Designing a minibinder against a C-type cytochrome

The target was a C-type cytochrome from a Bacteroidota bacterium: MQKKIKRSFALLTLSITPLLLGKVFTQQPDKVIPDKYTNLKNPLSTDAKNLAAGAKIYKKVCWTCHGDNGKGNGPGAREIKTPVADFNNPVVAGRTDGALFWWISYGGNDMQPYKDVLSKDEIWQIIIYIRKIQNK

The starting binder was: SEFEKVLKRVSRVLPDKKDAEKIKEMFEILNKYGNKKKPSPFMKPLQQAQALAASKNPKTLKKMGVKNITEKDAKELNKIGDEIAELRQ

Computed backbone of the complex, before any changes:
Amino acid sequence: MQKKIKRSFALLTLSITPLLLGKVFTQQPDKVIPDKYTNLKNPLSTDAKNLAAGAKIYKKVCWTCHGDNGKGNGPGAREIKTPVADFNNPVVAGRTDGALFWWISYGGNDMQPYKDVLSKDEIWQIIIYIRKIQNK
Amino acid sequence: SEFEKVLKRVSRVLPDKKDAEKIKEMFEILNKYGNKKKPSPFMKPLQQAQALAASKNPKTLKKMGVKNITEKDAKELNKIGDEIAELRQ
């Protein structure tokens, strides 16, 4: 009797856990990224100048939510209802540079848009730094 | 403190007292999120502070309520924002 109850509870928790993760996962990526952005390549070289420039901007505006390692555990992340993206999450890590550029430019899921705040080159420099965090 | 020394430079960049106080308040918000000993402000003020600290564009800064700013001053404020970001880590 107790073995059946324990197995039933374990099965229920497994079923609930995937549904909860899928629900949160589905809520975050609701926007459709236009194909022209998905195929866009980062025009900047990955050199020390661009990496350093990206790091400065990241530390100033991204770090508070995304954290040192991009895990979404920065000191401001607990103030956000929508979970802050972990850059090493397979969905985020699988995005192209152009998809990241669009997301940073237009925002979403409690992240503000940056297209009128930062230059295009500055957004590309942030992406260079994000790829360093991802070990790419 | 090093934060207060850096913050005083805002008054040298922005002689208009109202603009200087707006920018100082925004840098204080950025600093609070880097300092675990102080209460965190709510999310909208942080987003505004991030945009103000990030932008070198006077047009963008004017839309956000910093009306008396030149391109040179926006660049200097951006530099101050970089220094504050370094200090809070």

All structures and binding outcomes here were computed, not measured.

1. The first step made the binder mutations Lys56Arg, Gly81His and Asp82Glu. Lys56 had formed a salt bridge with target Glu122, and Asp82 with target Lys60, which Gly81 grazed. Modelled with the target, the variant seemed a far weaker binder, so the starting design remained the reference, the best so far. No reliable pose emerged; although both charges were conserved, larger side chains may have fitted poorly.

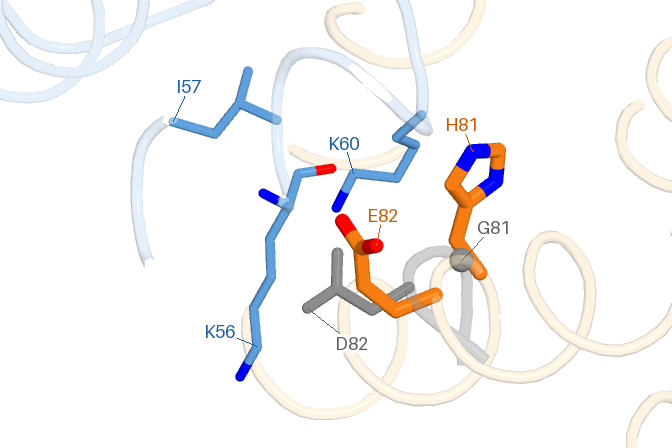
Asp82Glu and Gly81His overlaid on the reference pose, with old side chains gray, new ones orange, and target Lys56, Ile57 and Lys60 blue. In every panel, a dashed line is a polar contact in that particular model; the description keeps to bonds found in a majority of the models.

2. Gly81Gln, Arg88Leu and Gln89Glu came next. Arg88 had hydrogen-bonded to target Thr64 and the backbone of Lys59 and Lys60, and, like Gln89, touched target Trp63. Built from the reference, this was predicted to be much the weaker binder. Its placement was uncertain, perhaps partly because leucine cannot supply those bonds.

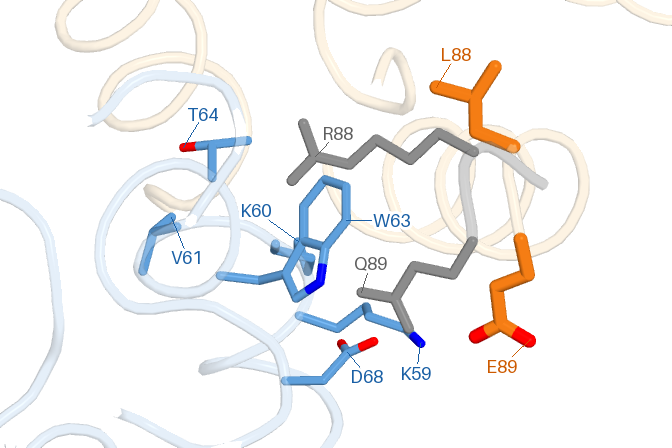
Arg88Leu and Gln89Glu near target Lys59, Trp63 and Thr64.

3. Ser40Gln, Ser55Arg, Ala85Val and Gln89Glu included a serine, Ser55, that hydrogen-bonded to the backbone of target Val117. The predicted interaction was greatly weakened. No dependable pose remained; arginine may have been too long for that close contact.

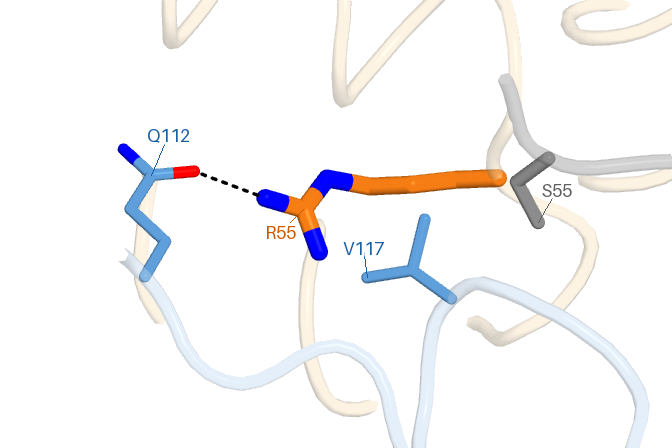
Ser55Arg with target Gln112 and Val117.

4. Tyr33Phe, Gln50Glu, Ser55Val and Ala85Leu followed. Tyr33 had rested against target Thr64 and Gly76, while Gln50 bonded to the backbone of target Val61. The modelled variant appeared to bind far more weakly. It found no clear pose, possibly because positions 50 and 55 both lost side-chain hydrogen-bond donors.

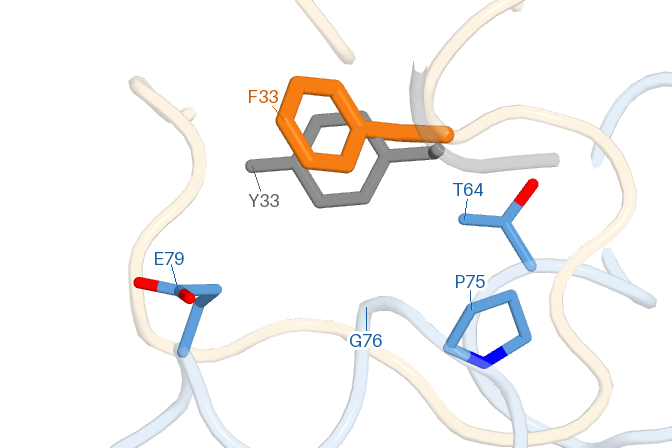
Tyr33Phe overlaid on the reference pose, near target Thr64 and Gly76.

5. Met43Ile, Met64Asn and Asn68Lys changed a helix 3 residue touching target Ile80 and two loop residues without lasting contacts. This variant was computed to be much the stronger binder and became the reference. Ile43 touched target Cys65, Glu79 and Ile80, and Asn64 grazed target Val117. The binder shifted, losing its Tyr33 contacts, while Arg9 gained a salt bridge to target Glu79, Val13 met that same glutamate, and Leu14 reached target Trp63. Recruiting helix 1 and its adjoining loop probably helped, though no mutation was tested alone.

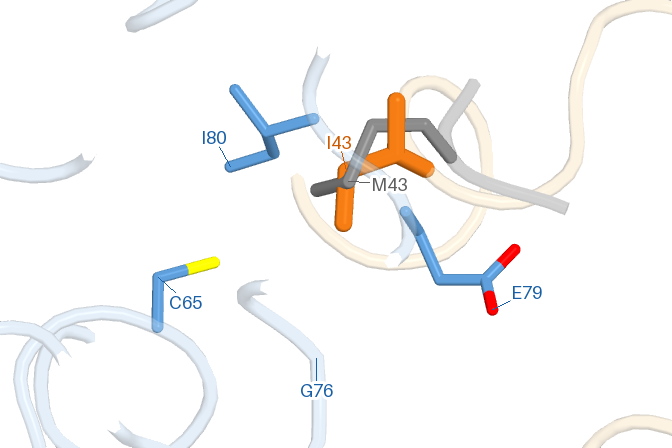
Met43Ile with target Cys65, Glu79 and Ile80.

6. Leu14Phe and Gln50Lys replaced a leucine lying against target Trp63 and Pro75 and a glutamine now hydrogen-bonded to target Lys60 and Thr64. The predicted interaction was strengthened, making this the reference. Phe14 kept both contacts and added target Thr64, whereas Lys50 only brushed target Gln112. Broader aromatic packing may have outweighed the lost hydrogen bonds.

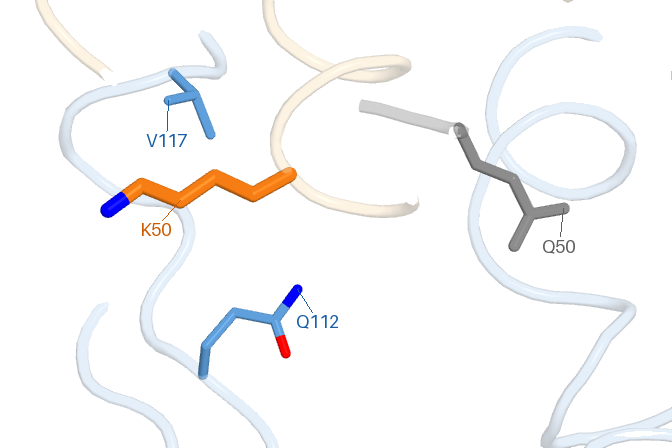
Gln50Lys near target Gln112 and Val117, with the old binder overlaid on the new pose.

7. Phe42Met, Thr60Val, Asp82Leu and Ile84Tyr altered contacts with target Glu79, Asp116, the Lys56 and Lys60 pair, and Trp63, respectively. In the model, binding looked far weaker. The pose was unresolved; losing Asp82's salt bridges to those lysines plausibly contributed.

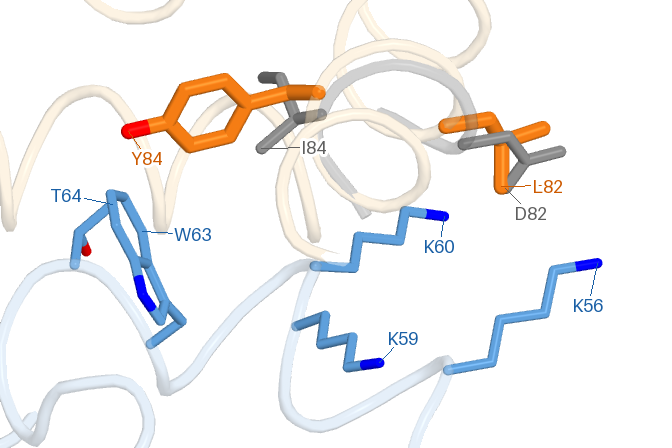
Asp82Leu and Ile84Tyr with target Lys56, Lys60 and Trp63.

8. Phe14Trp, Asp19Glu and Leu52Gln changed two neighbours of target Trp63 and the noncontacting Leu52. Against the reference, this was predicted to be much the weaker binder. The pose moved, and both neighbours left that ring, with Trp14 settling on target Gly74 and Pro75. The larger pair may not have fitted there.

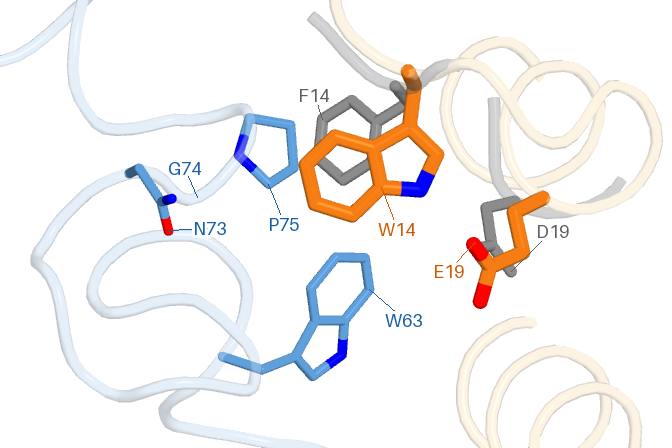
Phe14Trp and Asp19Glu near target Trp63 and Pro75, with the old binder overlaid on the new pose.

9. Arg9Glu, Pro45Ala, Lys50Val and Thr60Val involved just one firm contact, Arg9's salt bridge to target Glu79. The computed interaction was sharply weakened. No trustworthy pose resulted, and repulsion between the two glutamates was one possible cause.

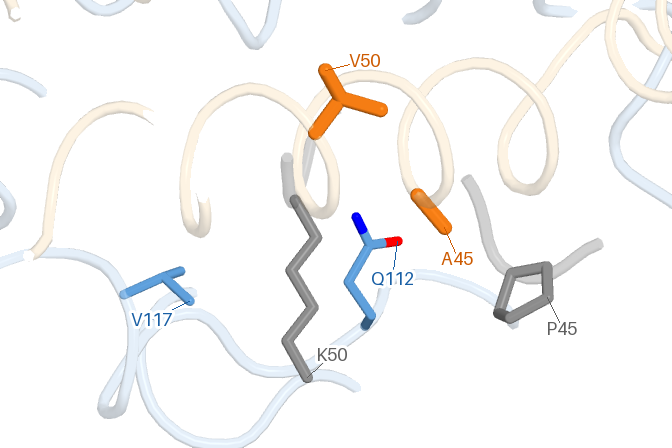
Lys50Val and Pro45Ala overlaid on the reference pose, with target Gln112 and Val117.

10. Arg9Gln, Phe14Ser, Leu46Phe and Ala53Val replaced that same arginine, the ring against target Trp63, and two noncontacting residues. The modelled variant seemed a far weaker binder. In a shifted pose, Phe46 reached target Thr64 and Cys65, but this apparently could not offset the lost salt bridge and a disengaged Ser14.

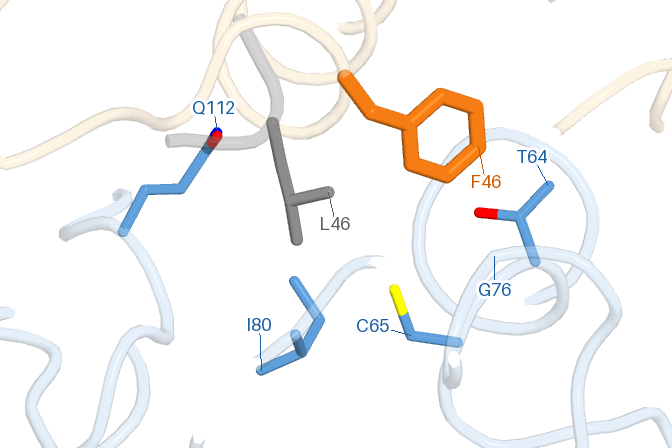
Leu46Phe with target Thr64 and Cys65.

11. Arg9Gln, Pro45Ser, Leu52Ile and Arg88Lys included two arginines paired with target Glu79 and Asp68, respectively. This was expected to be much the weaker binder. It could not be placed reliably; glutamine lacks the charge, and lysine may have substituted poorly for arginine's flat guanidinium group.

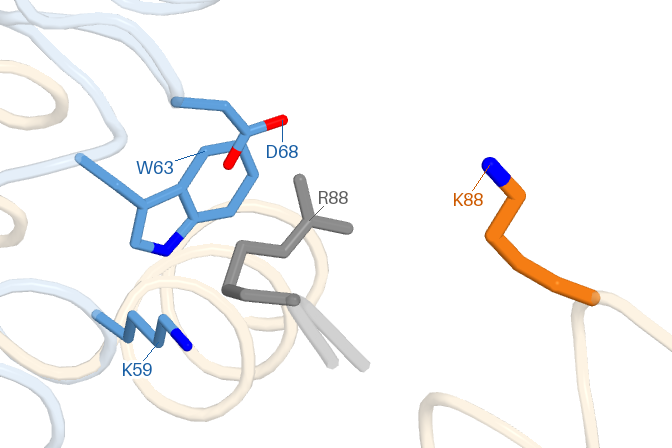
Arg88Lys overlaid on the reference pose, with target Lys59, Trp63 and Asp68.

12. Ala49Glu and Ala54Lys changed two helix 3 alanines, of which only Ala54 grazed the target, at Val117. The predicted interaction was greatly weakened. No convincing pose emerged, and the sparse original contacts did not explain why.

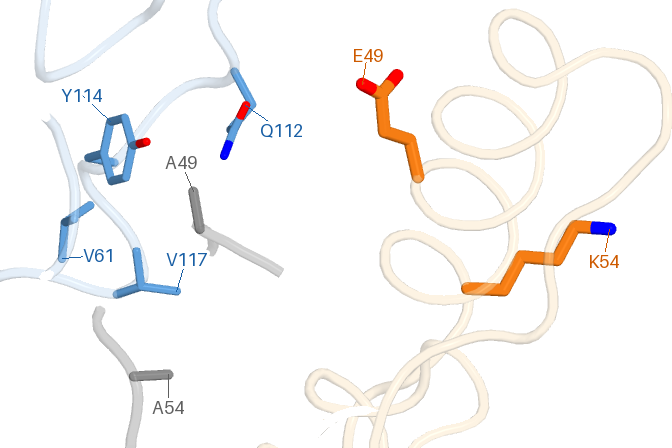
Ala49Glu and Ala54Lys overlaid on the reference pose, with target Val61 and Val117.

13. Phe14His and Arg88Glu changed two residues lying against target Trp63. Modelled in the complex, the variant appeared to bind far more weakly. Its pose was uncertain; histidine offers less nonpolar surface, and Glu88 may have repelled target Asp68.

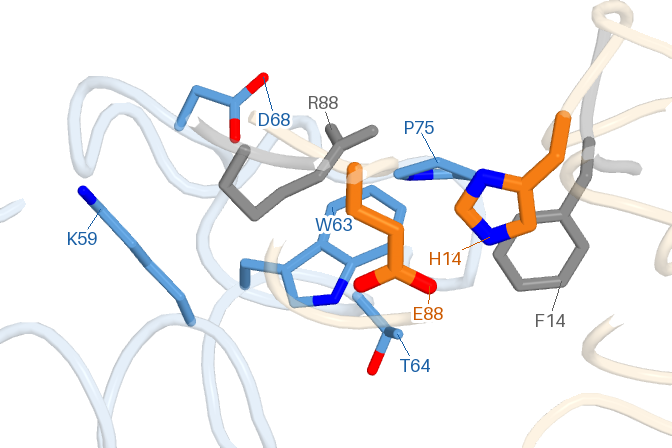
Arg88Glu and Phe14His overlaid on the reference pose, with target Trp63 and Asp68.

14. Val13Tyr, Phe14Trp, Ala53Phe and Asn64His included two residues, Val13 and Phe14, that touched target Pro75. Built from the reference, this was predicted to be the weaker binder. Trp14 kept its predecessor's partners this time, and the other three gained contacts. However, Asp19 left target Trp63 and Asp82 lost target Lys56, suggesting that added bulk carried costs elsewhere.

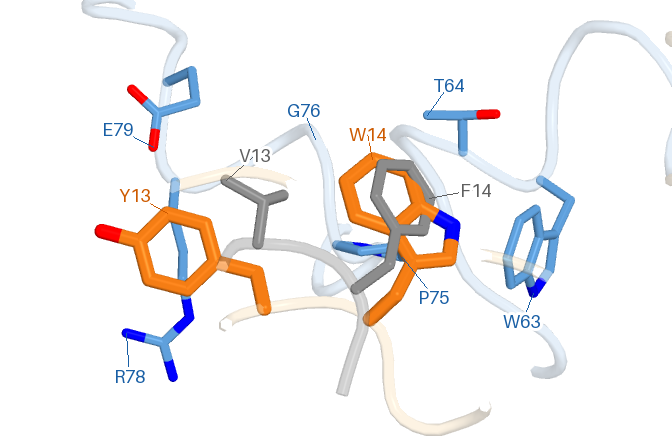
Phe14Trp and Val13Tyr with target Trp63, Pro75 and Glu79.

15. Pro45Gln, Gln48Tyr, Lys50Asn and Ala85Met followed. The first two sites lacked lasting contacts, Lys50 skimmed target Gln112, and Ala85 touched target Lys59 and Lys60. The computed interaction was strengthened, and this became the reference. Asn50 hydrogen-bonded to target Thr64 and the Val61 backbone, Met85 lay against target Lys56 and Lys59, and Ser55 regained its bond to target Val117. Restored hydrogen bonding and packing along the lysines' nonpolar stems may both have helped.

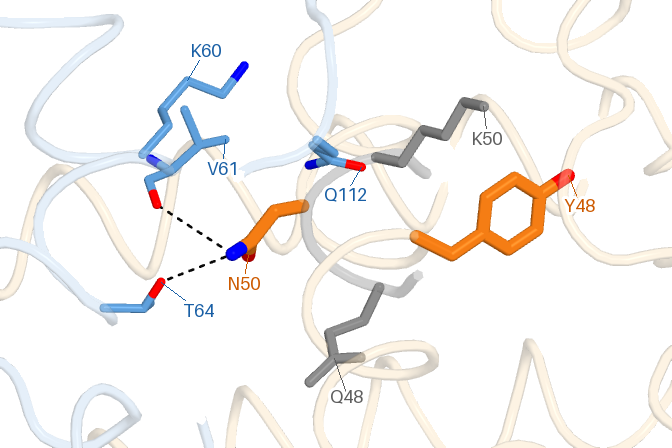
Lys50Asn and Gln48Tyr near target Val61, Thr64 and Gln112, with the old binder overlaid on the new pose.

16. Ile43Val, Ala51Pro, Ile84Gly and Gln89Met changed residues beside target Ile80, Val117, Trp63 and Lys59, respectively. The modelled variant seemed a far weaker binder. The pose shifted; Val43 kept its partners, but Pro51 and Gly84 lost theirs. Proline and glycine may also have destabilized their helices.

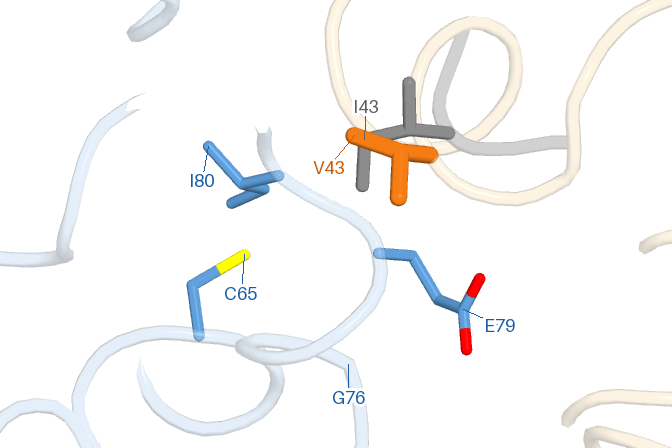
Ile43Val with target Glu79 and Ile80.

17. Lys59Glu and Met85Asp replaced the binder's own noncontacting Lys59 and the methionine against target Lys56 and Lys59. This was computed to be the weaker binder. Asp85 still touched both lysines, and Asp82 regained a salt bridge, so the contacts left the decline unexplained.

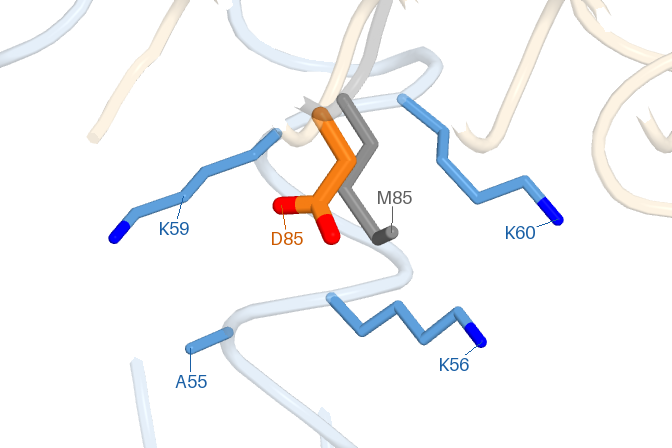
Met85Asp with target Lys56 and Lys59.

18. Val13Gly, Ala54Pro, Asp82Ile and Met85Asn changed residues whose target neighbours included Pro75, Val61, Lys60 and Lys59, respectively. The predicted interaction was greatly weakened. No reliable pose remained, perhaps reflecting disrupted helices and the loss of Asp82's salt bridge.

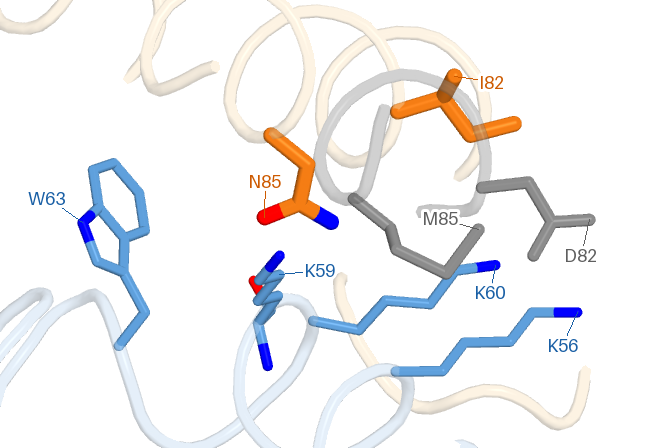
Met85Asn and Asp82Ile with target Lys56, Lys59 and Lys60.

The best design came from step 15 and was predicted to bind far better than the start. It carried Leu14Phe, Met43Ile, Pro45Gln, Gln48Tyr, Gln50Asn, Met64Asn, Asn68Lys and Ala85Met.

Its sequence was: SEFEKVLKRVSRVFPDKKDAEKIKEMFEILNKYGNKKKPSPFIKQLQYANALAASKNPKTLKKNGVKKITEKDAKELNKIGDEIMELRQ

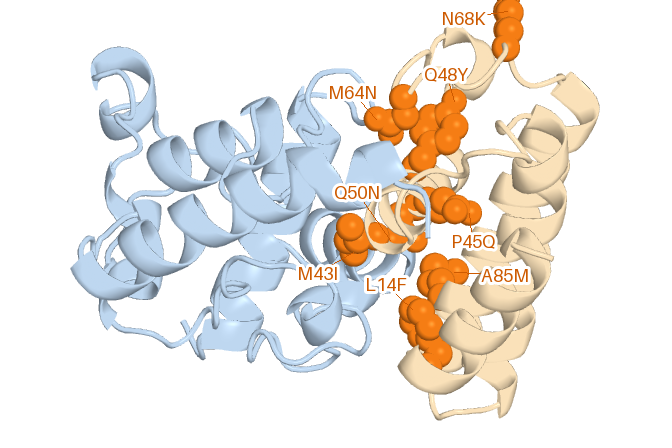
The final complex, with the target pale blue, the binder pale orange and mutated side chains as orange spheres.

Because mutations always came in groups, preferences at single positions remained inferences. The predictions favored nonpolar packing, with binder Phe14 and Ile84 on target Trp63, Val13 on target Pro75, Ile43 on target Ile80, Ala51 on target Val117, and Met85 along target Lys56 and Lys59. They also favored complementary charges: Arg9 and Arg88 facing target Glu79 and Asp68, Lys56 facing target Glu122, and Asp82 facing target Lys60. Neutral polar side chains at binder Gln47, Asn50 and Ser55 supplied hydrogen bonds to the target backbone. The predictions disfavored variants that removed or reversed those charges, replaced Phe14 with a polar or larger residue, put long charged side chains at positions 49 and 54, or introduced proline or glycine into the contacting helices.